# Substitutions in a nanobody against XamI

The surface this nanobody covers is a stretch of β-strand and adjoining loop near the start of the target chain, where exposed backbone lies among hydrophobic and charged side chains. The target is XamI, a restriction endonuclease from Actinomycetes, and the sequence used may be only one domain of it.

Target sequence: MLGSRKADIVVGLWDDRVLAIECKVSNSKVNSVKRIKNDAAVKARSWIQEFGTQLIVPAAVISGVFHPPNLLSAQADGLTIWWAHDLDQMVDWIRRTGG

Starting nanobody: QVQLQESGGGLVQAGGSLRLSCAASGGTSSLQLMAWFRQAPGKAREFAAGISRNGGFIDYEDSVKGRFTISRDNAKNTMYLQMNSLKPEDTAVYYCAANRRGEIVIIGDPSSWKYWGKGTQVTVSS

Structure prediction before any mutation:
């Protein structure tokens, strides 16, 4: 099992998956393509191809301005997305993996 | 209390191999992420390799990738680091680190890891 280090923040979940979180900021709808689609979503596809969805949950925590279709496309590629101003939802999600 | 104890360090010539072990005790069923860090003389402690409980998440620092292999035996509560093709720049104190399920870790930040061993010295002579 070999891989480059690609995640800023990692949480080992109770169901034995690993949540791998990237933090992304965008100041325009145009920049959201680079921040979410070309970076975080590409990493999510790579991790899912290497490890499968049973082992890793790729995620991004986002702040700023994002174009909704770019977010939907990234989610279709397997990226879980939370807003930085609403991290209680992420904490609740993490806790639910414990039952 | 979770306790981590490293072993397997020593003196080895360049090109040689060593296998480090980290035995965990005290509440080990809650440990999810484990890692090896190393600290060379005069340098900051740096991440070398990490592994999740089921082995599905494995990460290596670029400088050791391809030469070091991390593994874990949960029945023995022990993590291993197989170090091959050792170089003098691999000389360091190697530390075992761990976190519990649900705890947030910034992989490269030693302060985000809650449990630590005392370290084992690896010296690679030229």
């Amino acid at each position: 099992m070999l891989g480059s280090r690609k995640a800023d923040i990692v949480v080992g979940l109770w169901d034995d998956r690993v949540l791998a979180i990237e933090c992304k900021v965008s100041n325009s709808k145009v920049n959201s393509v680079k921040r979410i689609k070309n970076d975080a979503a590409v990493k999510a596809r790579s991790w899912i191809q290497e490890f499968g969805t049973q082992l890793i949950v790729p995620a991004a925590v986002i702040s700023g301005v994002f174009h909704p279709p770019n977010l939907l496309s990234a989610q279709a590629d397997g990226l879980t997305i939370w807003w930085a101003h609403d991290l209680d939802q992420m904490v609740d999600w993490i806790r639910r993996t414990g039952g | 209390q979770v306790q981590l104890q490293e072993s397997g360090g020593g003196l080895v010539q360049a090109g040689g191999s060593l296998r480090l072990s980290c035995a965990a005790s005290g509440g080990t069923s809650s440990l999810q992420l484990m890692a090896w860090f190393r600290q060379a003389p005069g340098k900051a402690r740096e991440f070398a390799a990490g592994i999740s409980r089921n082995g599905g998440f494995i990460d290596y620092e670029d400088s050791v990738k391809g030469r070091f292999t991390i593994s874990r035996d949960n029945a023995k509560n022990t993590m291993y680091l197989q170090m091959n093709s050792l170089k003098p720049e691999d000389t360091a104190v190697y530390y075992c680190a761990a976190n519990r399920r649900g705890e947030i870790v910034i992989i490269g930040d030693p302060s985000s890891w809650k449990y630590w061993g005392k370290g084992t010295q690896v010296t690679v002579s030229s």

Residues are numbered sequentially along each chain, not by an antibody scheme, and CDR1, CDR2 and CDR3 are the nanobody's binding loops. Every complex here is a computed model, and every binding outcome is a prediction drawn from those models, not a measurement. Each trial makes one substitution in the working design, the best so far, and is compared with it.

## G108A

What happens when a CDR3 glycine gains a methyl group?

G108A is predicted to be tolerated, with no gain. Neither glycine nor alanine makes lasting contact with the target here. The binder's neighboring I107 adds a backbone hydrogen bond with target D8, but that is not enough to matter, and the starting nanobody remains the working design.

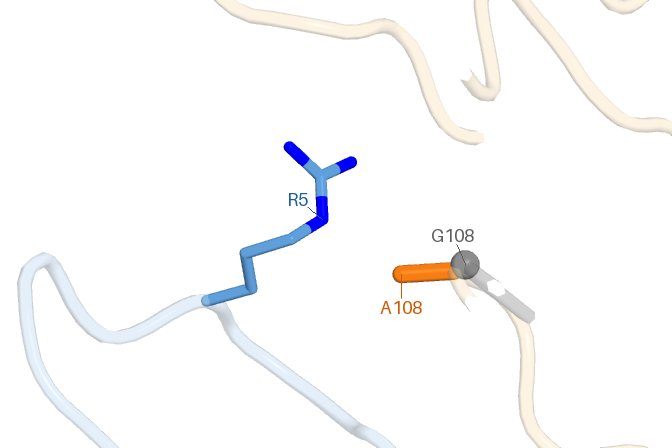
G108A near target R5, with the old side chain in gray, the new one in orange and target residues in blue. Here and below, any dashes link polar atoms that lie close in one sampled model; only those that persist from model to model count as bonds in the text.

## G102H

How does histidine fare in place of another CDR3 glycine?

This substitution is expected to reduce affinity and is dropped. The binder's G102 pairs backbone to backbone with target G12, whereas the histidine variant yields no reliable bound arrangement. Such a close approach may leave no room for a ring, though that remains an inference.

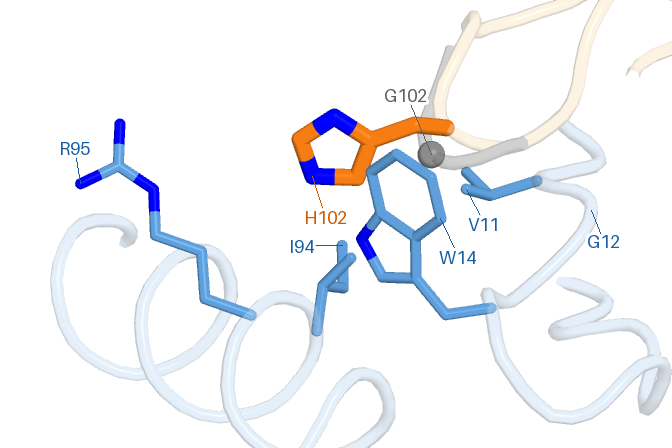
G102H with target V11, G12, W14, I94 and R95.

## I107Y

What does an aromatic ring do farther along CDR3?

Predicted affinity stays about level with I107Y, so isoleucine is kept. Both side chains rest against target V10. Elsewhere, the binder's F57 reaches target F51 and its V105 settles against target V10, without evident benefit. Position 107 seems able to cover that valine with either a branched or an aromatic group.

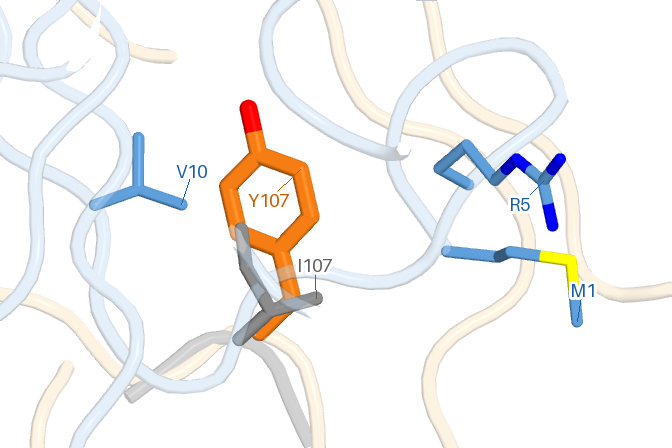
I107Y with target M1, R5 and V10.

## G56V

What follows from putting valine at a CDR2 glycine?

G56V is predicted to be tolerated but no better, and is set aside. Glycine only grazes target F51 and L55, while valine presses against both, and the binder's I107 bonds to the target D8 backbone. However, binder Q32 and R101 lose hydrogen bonds to the backbone of target R17 and W14, respectively, and binder L33 leaves target G12. The gains and losses may cancel.

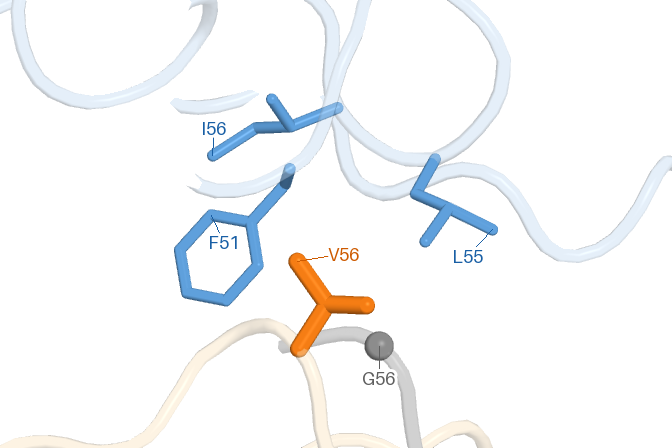
G56V with target F51, L55 and I56.

## G56Q

And if the same position takes glutamine?

Little change in affinity is expected, and glycine stays. Glutamine lies against target L55, but its polar tip finds no hydrogen-bond partner on the target. The bond between binder I107 and target D8 appears again, while binder Q32 loses its bond to the target R17 backbone.

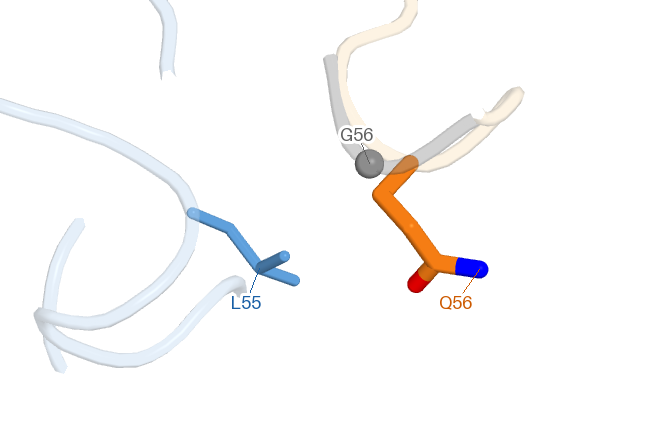
G56Q beside target L55.

## I106L

Does it matter where a CDR3 side chain branches?

I106L is predicted to be neutral and is not carried forward. Isoleucine only brushes target D8 and I9, whereas leucine makes firmer hydrophobic contact with I9. A salt bridge also forms between binder E61 and target K6. The contacts do not explain why these additions bring no advantage.

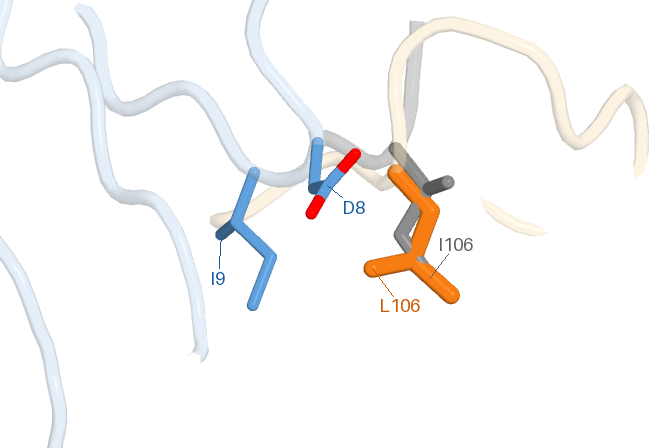
I106L with target D8 and I9.

## L33M

How does methionine compare with leucine in CDR1?

The two are expected to bind about equally, so leucine remains. It covers target V10 and G12, while the more flexible methionine keeps V10 and trades G12 for V18. Binder V105 also gains contact with target V10, and binder I107 bonds to the target D8 backbone. Either greasy side chain appears to suit this nonpolar face of the strands.

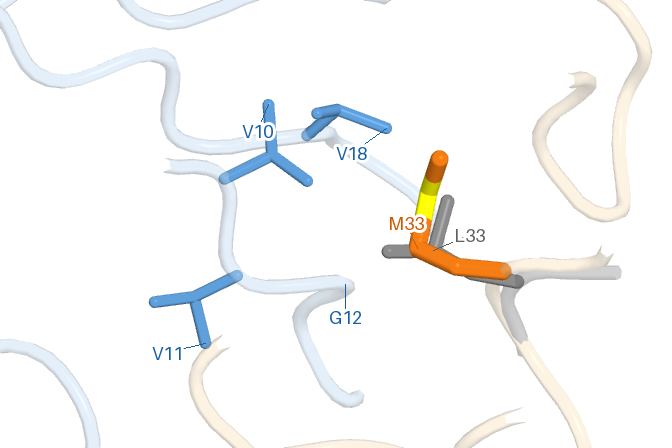
L33M with target V10, V11, G12 and V18.

## R101L

What comes of exchanging a CDR3 arginine for leucine?

R101L is predicted to be severely damaging and is rejected. The binder's arginine forms a salt bridge with target D16, lies against target W14 and hydrogen-bonds to that tryptophan's backbone. With leucine, the model cannot place the binder with confidence. Leucine is shorter, uncharged and has no side-chain hydrogen-bond donor, so the lost polar interactions are a likely cause, though this trial cannot separate them.

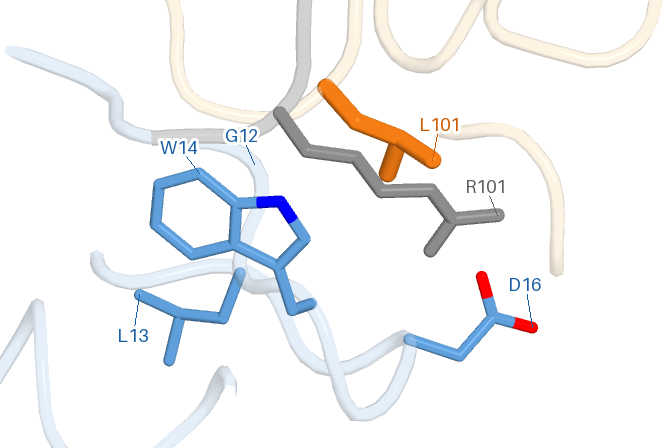
R101L with target G12, L13, W14 and D16.

## V105T

What if a CDR3 valine becomes the similarly shaped but polar threonine?

The change is predicted to be tolerated, without improving on valine, which stays. Both residues pair with target V10 through the backbone, which probably explains why the side chain matters little. Binder N54 gains contact with target L55, while binder Q32, L33 and R101 lose interactions with target L13, G12 and the W14 backbone, respectively.

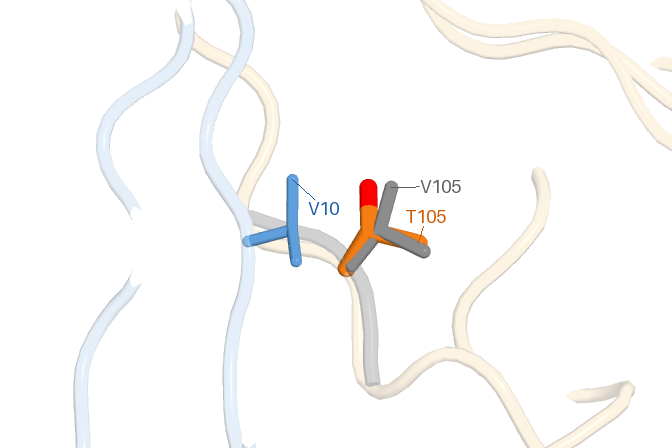
V105T beside target V10.

## S52I

How does the interface respond to isoleucine in place of a CDR2 serine?

Affinity is expected to hold roughly steady, and S52I is not adopted. Serine skims target V18, whereas the bulkier isoleucine leans on target D16 and R17. Binder Q32 swaps its bond to the target R17 backbone for one to D16, and binder N54 loses its bond to the D16 backbone. Binder F57 and D59 gain target F51 and G3, respectively, while binder L33 leaves target V10. The contacts seem reshuffled more than strengthened.

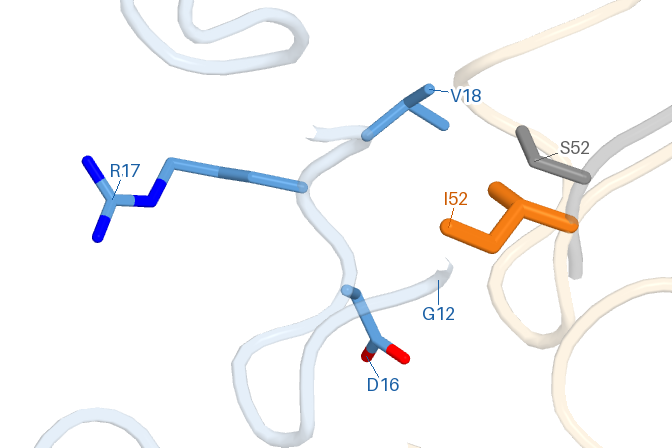
S52I with target G12, D16, R17 and V18.

## G102L

What does leucine do at position 102 of CDR3?

A reduction in affinity is expected from G102L, and glycine is retained. The original backbone pairing with target G12 gives way to a complex that cannot be modeled reliably. Since polar histidine and nonpolar leucine both fare poorly, the likelier problem is bulk, or the loss of a backbone shape that glycine adopts easily.

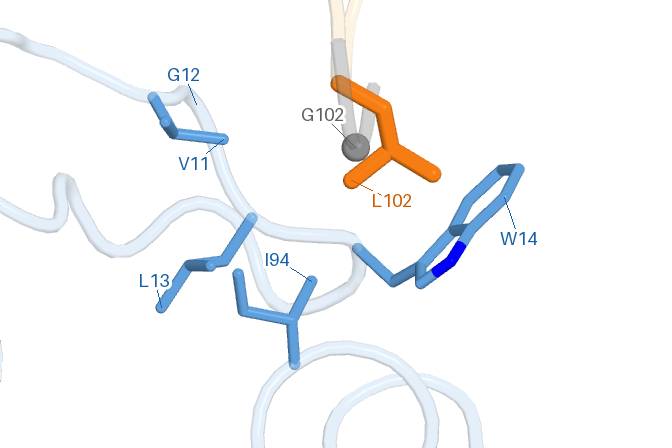
G102L with target V11, G12, L13, W14 and I94.

## F57L

What is the effect of trading a CDR2 phenylalanine for leucine?

F57L is predicted to make little difference, so phenylalanine stays. The ring sits against target V18, and leucine keeps that contact while adding target L2 and F51. Binder R101 also meets target L13, and binder I107 bonds to the target D8 backbone. Hydrophobic character may be enough here, with no special need for a ring.

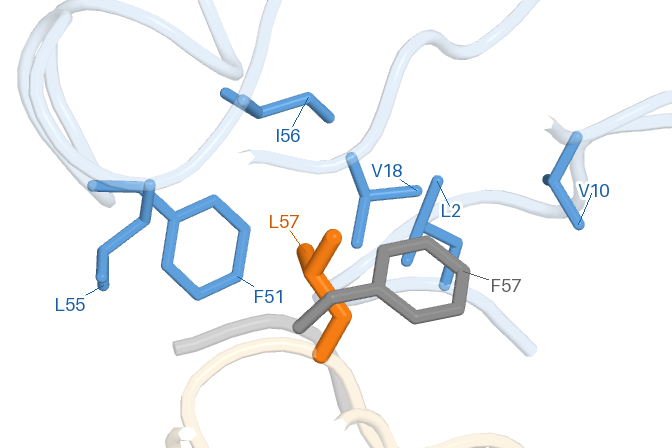
F57L with target L2, V10, V18, F51, L55 and I56.

## I58V

What happens when the next CDR2 residue is shortened by one carbon?

This substitution is predicted to be tolerated, and the working design is unchanged. Isoleucine has only a glancing contact with target M1, and valine an equally faint one with target F51. The position appears to lie at the margin of the interface.

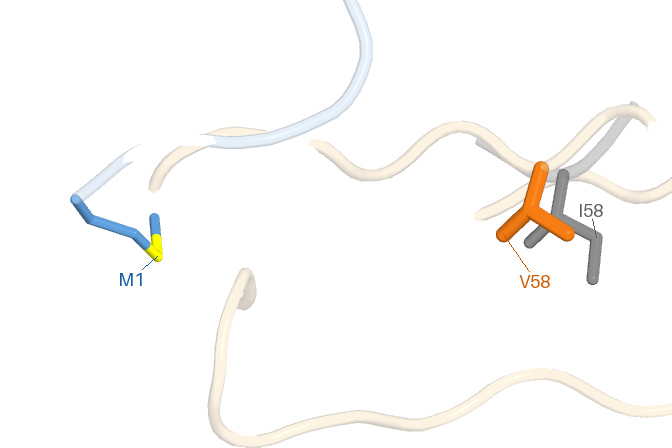
I58V near target M1.

## Q32K

How does a positive charge fare at a CDR1 glutamine?

Q32K is predicted to be damaging and is discarded. The binder's glutamine lies over target G12 and hydrogen-bonds to the backbone of target L13 and R17. The lysine variant has no dependable binding position. Although acidic target D15 and D16 are close, so is R17, and a charged group may be hard to accommodate against this partly nonpolar surface.

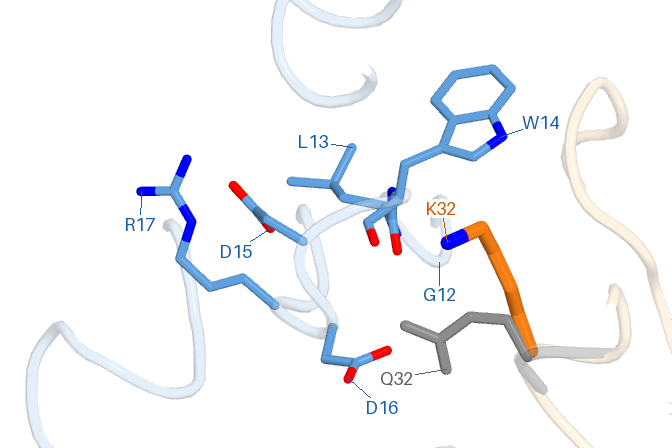
Q32K laid onto the earlier design's pose, with target G12, L13, W14, D15, D16 and R17.

## G56A

What does alanine do at position 56 of CDR2?

G56A is expected to enhance affinity, and it becomes the working design. Where glycine only grazed target F51 and L55, alanine nestles against both and against target I56, while its backbone hydrogen-bonds to target W47. Binder N54 now touches target L55 and bonds to its backbone, and binder I107 bonds to target D8. Binder Q32, L33 and F57 give up contacts with target L13, G12 and V18, respectively.

Valine and glutamine brought neither the W47 bond nor the I56 contact. A methyl group may be just enough to fill this hydrophobic niche while letting the loop's backbone come close.

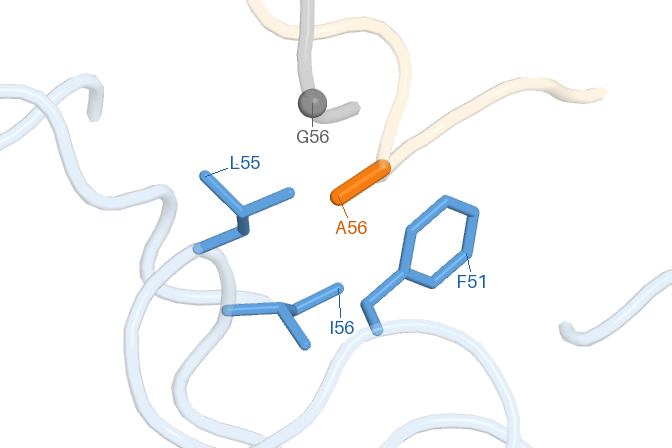
G56A with target F51, L55 and I56.

## A56Y

What if that alanine is enlarged to tyrosine?

The larger residue is expected to reduce affinity, so alanine is kept. Tyrosine retains only target L55, losing F51, I56 and the bond to W47. Binder N54 also lets go of target L55. Binder L33 and F57 recover target G12 and V18, respectively, but this does not compensate. The ring probably holds the loop away from the niche that alanine fits.

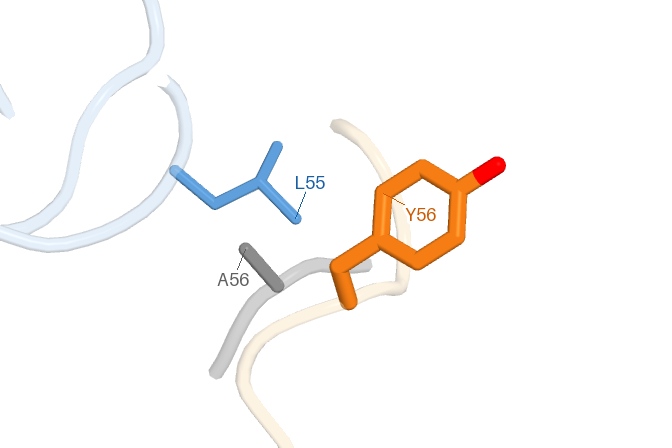
A56Y beside target L55, with the old binder laid onto the new pose.

## Q32F

With A56 in place, how does phenylalanine fare at position 32 of CDR1?

Q32F is predicted to be advantageous and joins G56A in the working design. At this stage glutamine touches target G12 and hydrogen-bonds to target D16. Phenylalanine forgoes that bond and spreads across target G12, D16 and V18. Binder F57 regains target V18, and binder R101 gains target G12.

Having no side chain, target G12 leaves a flat spot that a ring can cover. Together with the lysine result, this suggests a preference for broad, uncharged contact, although lysine was tried before A56 was present.

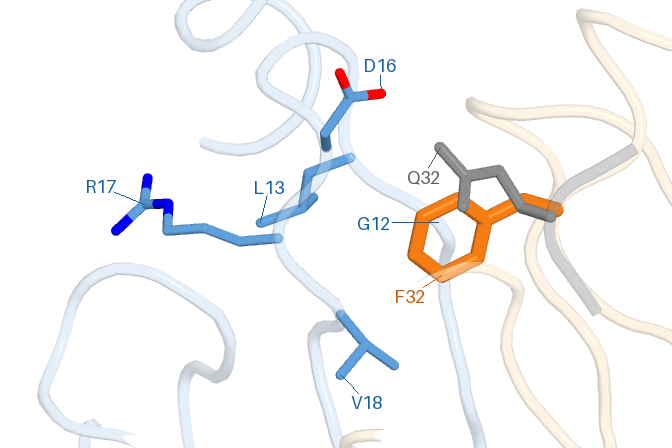
Q32F with target G12, L13, D16, R17 and V18.

## N54Y

What follows when a CDR2 asparagine becomes tyrosine?

N54Y is predicted to be damaging, and asparagine stays. It hydrogen-bonds to the backbone of target D16 and L55 and touches L55, whereas tyrosine merely rests against D16. Binder A56 also loses target W47 and I56, and binder S52 loses target V18. The compact amide probably bridges separate parts of the target and keeps CDR2 seated.

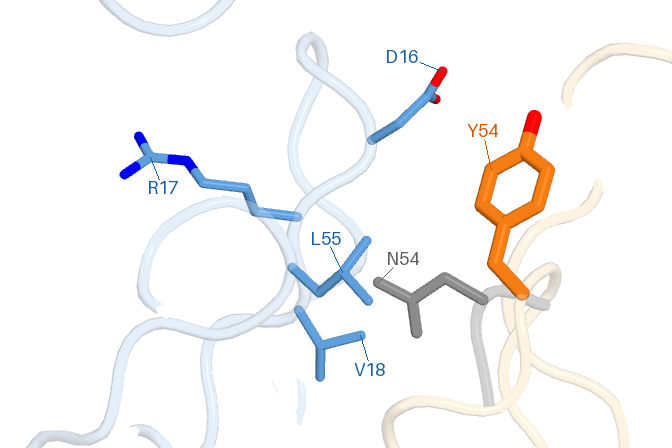
N54Y with target D16, R17, V18 and L55.

## The final design

The best design overall carries G56A and Q32F. It is predicted to bind far better than the starting nanobody, though its modeled interface is only moderately certain.

Final nanobody: QVQLQESGGGLVQAGGSLRLSCAASGGTSSLFLMAWFRQAPGKAREFAAGISRNGAFIDYEDSVKGRFTISRDNAKNTMYLQMNSLKPEDTAVYYCAANRRGEIVIIGDPSSWKYWGKGTQVTVSS

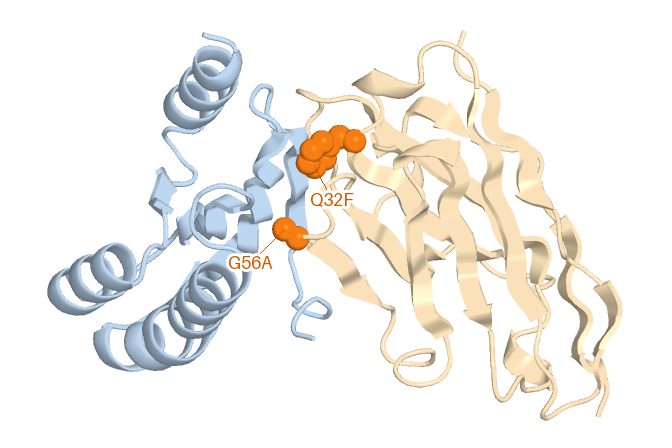
The whole final complex, with the target in pale blue, the binder in pale orange and the side chains that differ from the start as orange spheres.

## What does this target want from a binder?

The predictions favor a CDR3 that runs along the target's strand, with binder G102, V105 and I107 pairing through their backbones with target G12, V10 and D8, respectively. They favor keeping glycine at binder position 102 and arginine at 101, where it lies against target W14 and forms a salt bridge with target D16.

In CDR1, they favor an aromatic ring at 32 over target G12 and V18, with a hydrophobic residue at 33 against target V10. In CDR2, they favor alanine at 56 beside target F51, L55 and I56, asparagine at 54 to bond with the target backbone, and a hydrophobic side chain at 57.

The changes they disfavor are bulk at binder position 102, leucine at 101, lysine at 32, and tyrosine at 54 or 56. The substitutions tried at 52, 58 and 105 to 108 bring no predicted gain, even when they add contacts.